User: The target is the cytosolic fatty-acid binding proteins domain-containing protein from Steinernema.

Target sequence: MCENFIGKWKLVDSENFESYLKEIGVGMMTREMLENTKLLLEVSIDGDKVKMQSTTPVKSHTMEFKLDEETEYDTIDGRKMKAAFEIVDGKLLQHEEPTTSGYTTSSDIIRWIEDDKLIVKLESHGVISKRIYEKQ

Starting nanobody, numbered sequentially along the chain: EVKLVESGGGLVQPGGSLRLSCAASGSIRLFKFIGWYRQTPGKQRDLVADITRSLDTKYGDSVKGRFTISRDNTKNTVYLQMNSLKPEDTAVYYCYGLNILDIDYWGQGTQVTVSS

Advisor: None of these binders has been made or tested, so all structures and binding effects are predictions.

User: What happens with alanine in place of the binder's Gly26 and isoleucine in place of Leu30, both in CDR1?

Advisor: Gly26 grazes the target's Glu86, while Leu30 rests against its Glu86, Leu93, Gln94 and His95. The pair is predicted to destabilize the complex greatly. No reliable binding arrangement emerges, and either replacement could be responsible.

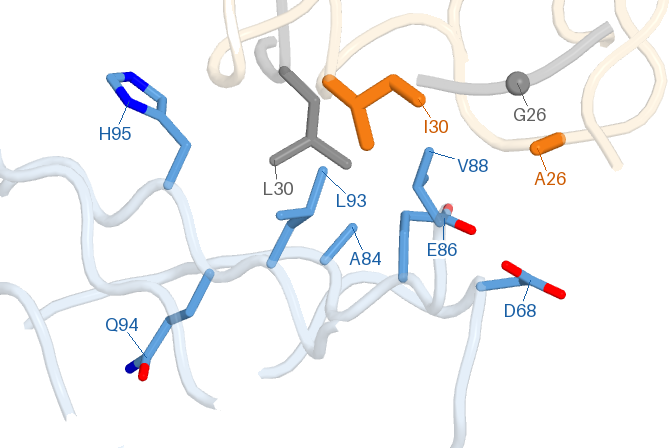
Alanine at 26 and isoleucine at 30 near target Glu86, Leu93 and His95, with old side chains gray, new ones orange and target residues blue. These views use one predicted model apiece and draw its polar contacts as dashes; some don't hold up in repeat predictions, and the text doesn't count them.

User: What about serine in place of Arg29 and lysine in place of Leu30?

Advisor: Arg29 forms salt bridges with the target's Glu70 and Glu97 and lies against His95, near the like-charged Lys82. Leu30 covers the patch around Leu93. Together, the replacements are predicted to destabilize the complex severely, leaving its geometry uncertain. Putting a charge on that partly nonpolar patch may contribute.

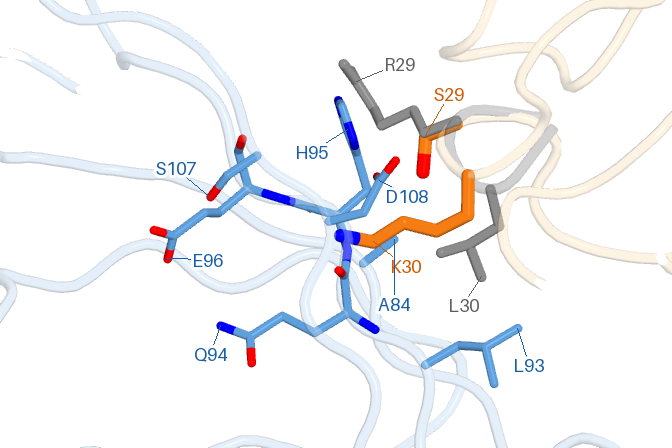
Serine at 29 and lysine at 30, overlaid on the earlier pose, near target Leu93, Gln94 and His95.

User: And alanine in place of Leu101, in CDR3?

Advisor: Leu101 touches the target's Val88, Lys91, Leu93 and Ile110. Shortening it is predicted to stabilize the complex, and this becomes the best design so far. Ala101 keeps only Leu93. Binder framework residue Val2 now contacts target Glu86 and takes over from Ser27 in making a backbone hydrogen bond to it, while Leu30 gains target Phe85. The smaller side chain may let the nanobody settle more comfortably.

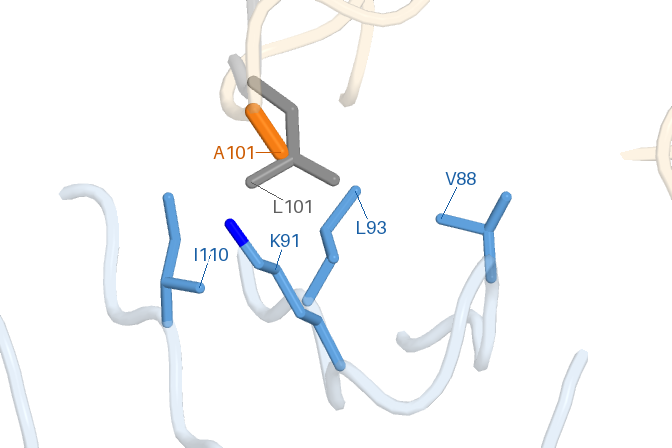
Alanine at 101 with target Val88, Lys91, Leu93 and Ile110.

User: Keeping Ala101, how does alanine in place of Ser27 fare?

Advisor: This CDR1 serine only brushes the target's Ala84. Its replacement is predicted to destabilize the complex relative to the best design so far. Ala27 makes a backbone hydrogen bond to Glu86, while Val2 loses that target residue and Leu30 loses Phe85. The serine may help shape the loop.

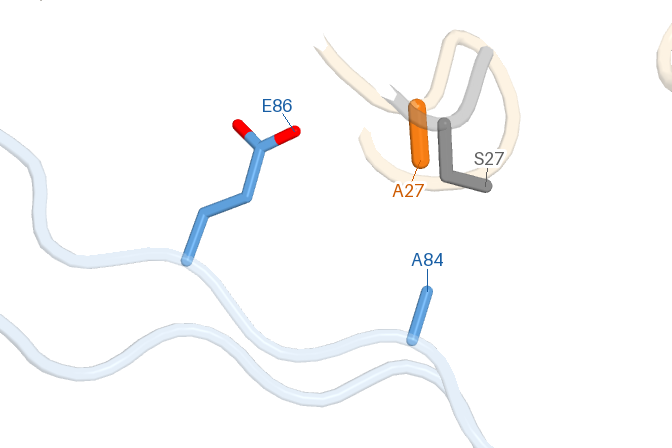
Alanine at 27 with target Ala84 and Glu86.

User: What about asparagine in place of Leu30 with glutamate in place of Asn99?

Advisor: Leu30 now spans the target's Ala84 to Glu86 and Leu93 to His95, and Asn99, in CDR3, also touches Leu93. A large destabilization of the complex is predicted, with no dependable pose. Added polarity and charge around a leucine could be costly, though the two effects cannot be separated.

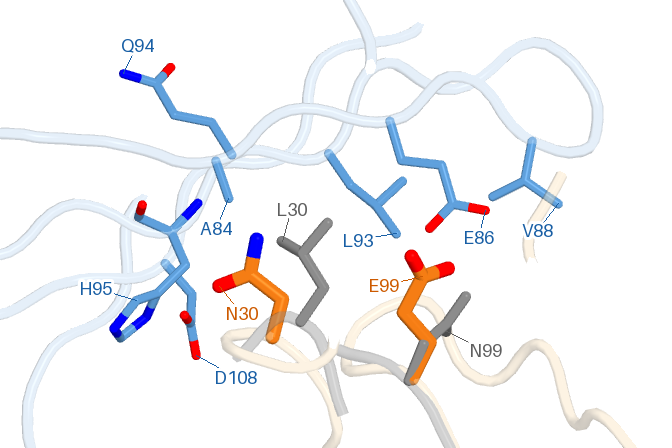
Asparagine at 30 and glutamate at 99, overlaid on the earlier pose, near target Glu86, Val88 and Leu93.

User: And phenylalanine in place of Leu30?

Advisor: The leucine lies across those same two target strands. The ring is predicted to destabilize the complex sharply. Phe30 touches the same residues, while the backbone bond to target Glu86 passes from Val2 to Ser27. Shape probably matters here as well as hydrophobicity.

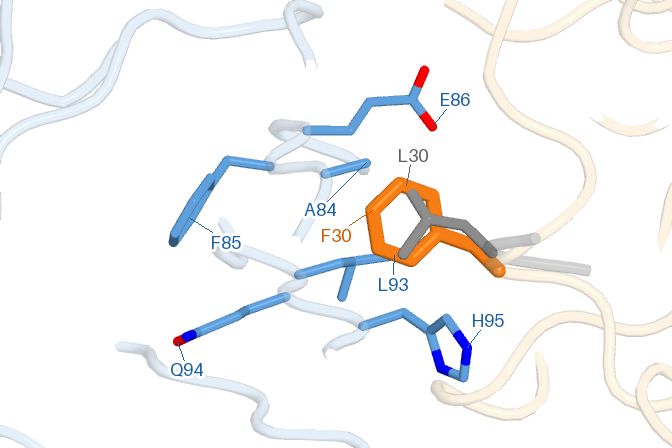
Phenylalanine at 30 with target Ala84, Phe85, Leu93 and His95.

User: What does a round with tyrosine in place of Arg29 and phenylalanine in place of Tyr105 give?

Advisor: Arg29 pairs with the target's Glu97 and touches His95, near Lys82; Tyr105, in CDR3, hydrogen-bonds to Glu86. The complex is predicted to be about equally stable, so the best design so far stands. Tyr29 keeps His95, Phe105 meets Val88, and the Glu86 backbone bond again moves to Ser27. New packing and less repulsion from Lys82 may offset the lost polar bonds.

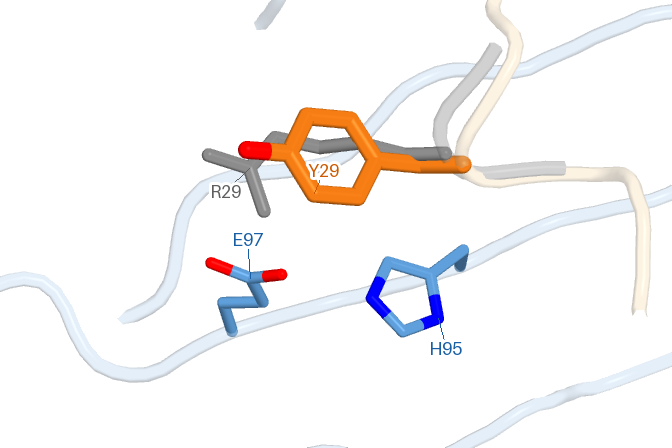
Tyrosine at 29 with target His95 and Glu97.

User: How about glycine in place of Arg53 and serine in place of Asn99?

Advisor: Arg53, in CDR2, lies against and hydrogen-bonds to the target's His95 and forms a salt bridge with Asp108. Asn99 touches Leu93. This combination is predicted to destabilize the complex heavily, and the binder cannot be placed with confidence. Glycine cannot supply arginine's side-chain bonds, but the serine may matter too.

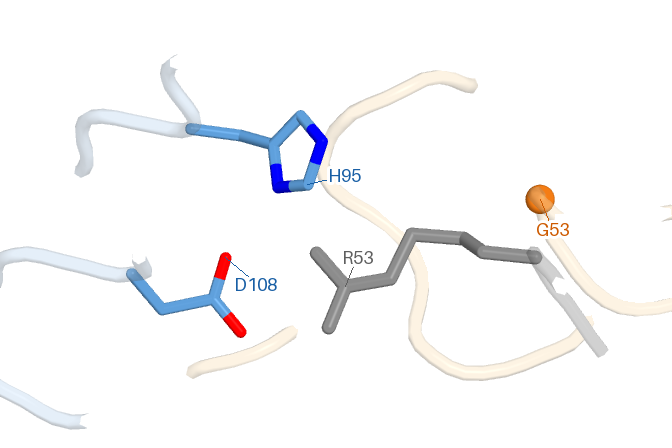
Glycine at 53 with target His95 and Asp108.

User: And tyrosine in place of Asn99?

Advisor: The asparagine's one partner is target Leu93. Tyrosine is predicted to destabilize the complex greatly. No trustworthy pose results, perhaps because the ring does not fit there.

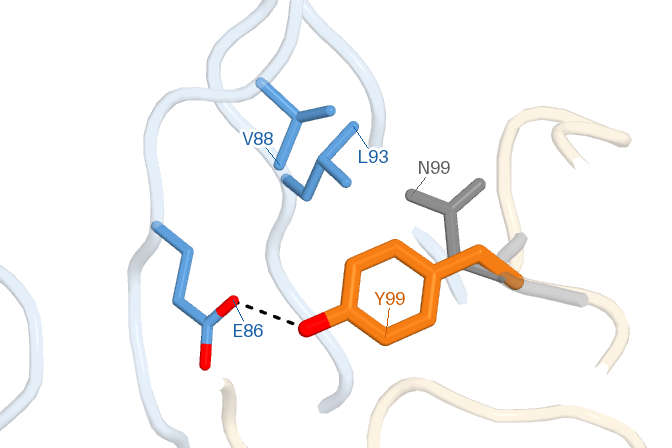
Tyrosine at 99 with target Glu86, Val88 and Leu93.

User: What about histidine in place of Arg29 and lysine in place of Ile100?

Advisor: Arg29 contacts the target's His95 and Glu97, and Ile100, in CDR3, nestles against Leu93, Asp108 and Ile110. The prediction is a strongly destabilized complex with no clear arrangement. Lysine may suit the two hydrophobic neighbors poorly despite the nearby aspartate, although its effect is not isolated.

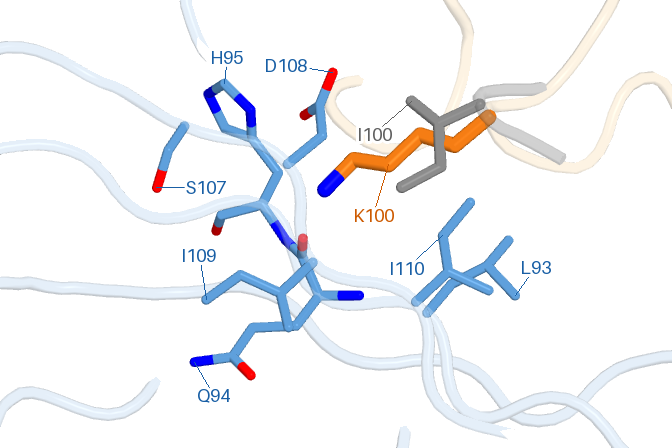
Lysine at 100, overlaid on the earlier pose, with target Leu93, Asp108 and Ile110.

User: And valine in place of Ile100?

Advisor: The isoleucine sits among target Leu93, Asp108 and Ile110. Removing one carbon is predicted to destabilize the complex greatly. Valine keeps all three partners, so the contacts do not explain the drop; it may fill the space less snugly.

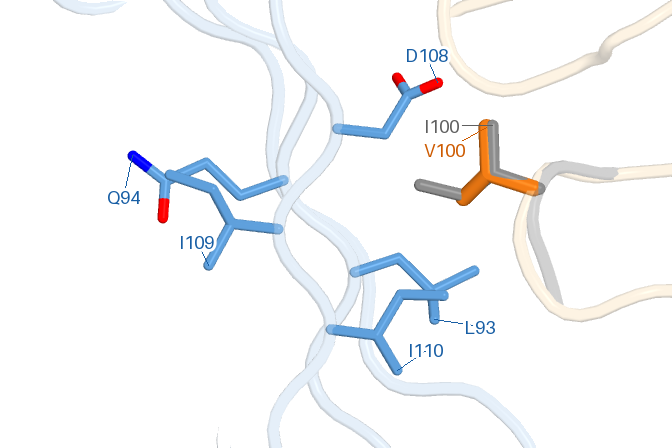
Valine at 100 with target Leu93, Asp108 and Ile110.

User: How do tyrosine in place of Leu30 and asparagine in place of Arg53 fare?

Advisor: Both original residues touch the target's His95, with Leu30 also covering the Leu93 patch and Arg53 pairing with Asp108. Major destabilization of the complex is predicted, without a credible pose. The ring may fit badly, as phenylalanine seems to, and asparagine cannot form the salt bridge.

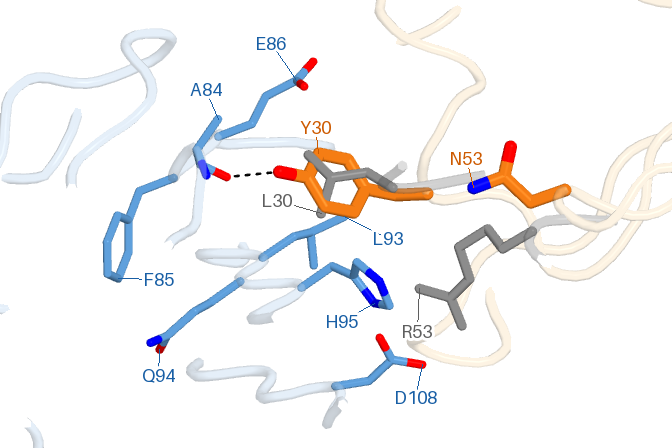
Tyrosine at 30 and asparagine at 53 with target Leu93, His95 and Asp108.

User: What about isoleucine in place of Asn99?

Advisor: Asn99 leans on the target's Leu93. Isoleucine is predicted to destabilize the complex. It touches Val88 instead, while Val2 loses target Glu86 to Ser27 and Leu30 loses target Ala84. A hydrophobic side chain alone seems insufficient here.

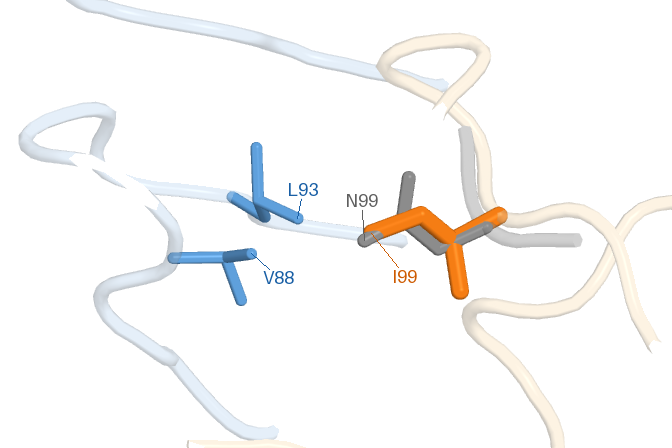
Isoleucine at 99 with target Val88 and Leu93.

User: And serine in place of Asn99, on its own?

Advisor: Again, the contact at stake is target Leu93. Serine is predicted to destabilize the complex severely, leaving the pose unresolved. It could therefore account for the earlier result with glycine at 53. Since smaller, larger and nonpolar residues all fare worse, asparagine's particular size and amide may support CDR3.

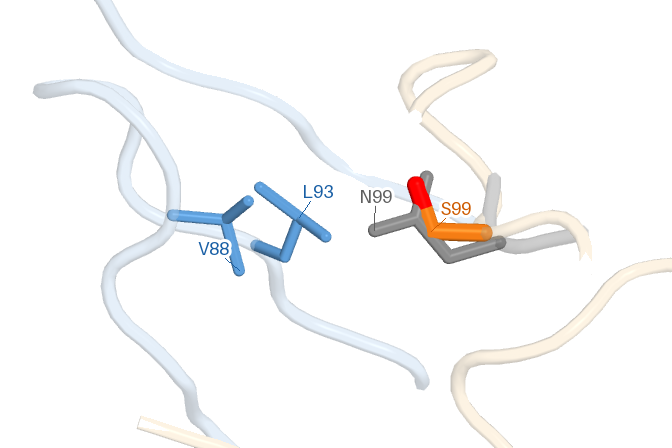
Serine at 99 with target Val88 and Leu93.

User: What about methionine in place of Ile100 and leucine in place of Ile103?

Advisor: Ile100 contacts the target's Leu93, Asp108 and Ile110, while Ile103, also in CDR3, touches Val88 and Asp89. The two are predicted to destabilize the complex. Both positions keep their partners and Met100 adds Gln94, but Leu30 loses target Phe85 and Leu93, and Val2 stops packing against Glu86. The altered shapes may displace CDR1.

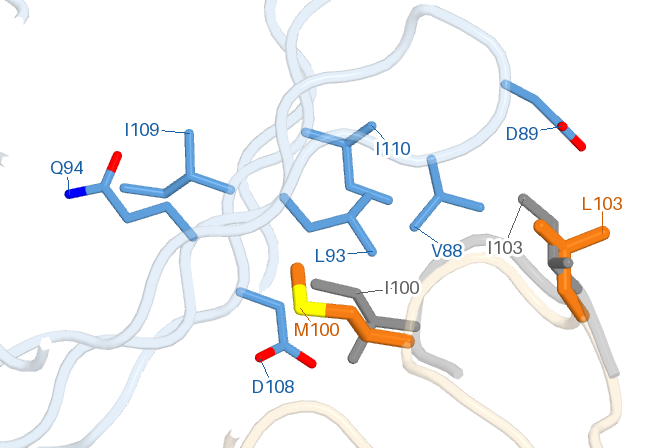
Methionine at 100 and leucine at 103 with target Val88, Asp89, Leu93 and Ile110.

User: And lysine in place of Arg29 with glutamate in place of Asp104?

Advisor: Arg29 pairs with the target's Glu97 and touches His95, near Lys82; Asp104, in CDR3, has no lasting target contact. This pair is predicted to stabilize the complex and is kept. Lys29 forms salt bridges with both Glu70 and Glu97 and packs against His95 and Glu97, still close to Lys82. Glu104 makes no steady contact either. Reaching both acids plausibly helps, but an indirect contribution from Glu104 remains possible.

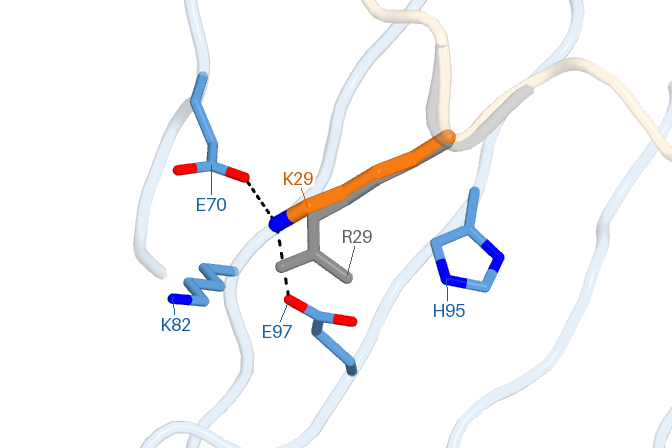
Lysine at 29 with target Glu70, Lys82, His95 and Glu97.

User: Which design is best overall, and what does this target want?

Advisor: The best carries Lys29, Ala101 and Glu104. It is predicted to form a far more stable complex than the starting design, with moderate confidence in the interface.

Final sequence: EVKLVESGGGLVQPGGSLRLSCAASGSIKLFKFIGWYRQTPGKQRDLVADITRSLDTKYGDSVKGRFTISRDNTKNTVYLQMNSLKPEDTAVYYCYGLNIADIEYWGQGTQVTVSS

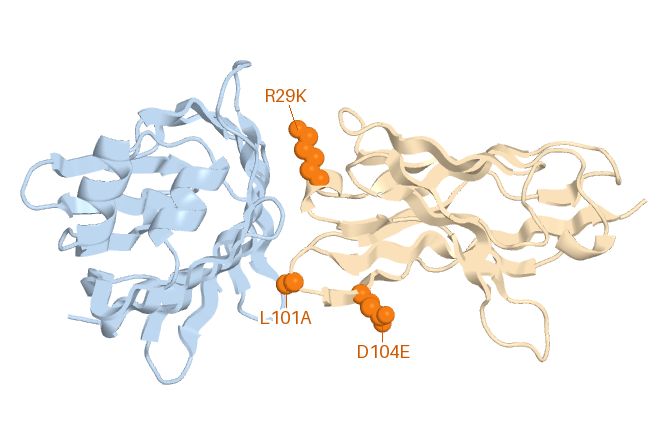
The whole final complex, with the target pale blue, the binder pale orange and side chains that differ from the start as orange spheres.

The predictions favor closely fitted packing around the target's Leu93: binder Leu30 across the strands, Ile100 toward Ile110, a small alanine at 101 and asparagine at 99, with Ile103 beside target Val88.

Around that center, they favor keeping Ser27 and having Lys29 face the target's Glu70 and Glu97, although a salt bridge from 29 appears dispensable. Arg53 engages target His95 and Asp108, and Val2 and Tyr105 hydrogen-bond to target Glu86, but their individual importance is unsettled.

The predictions argue against rings at 30, shortening Ile100 and replacing Asn99, and, on evidence from paired replacements only, against polar or charged residues at 30 and 100.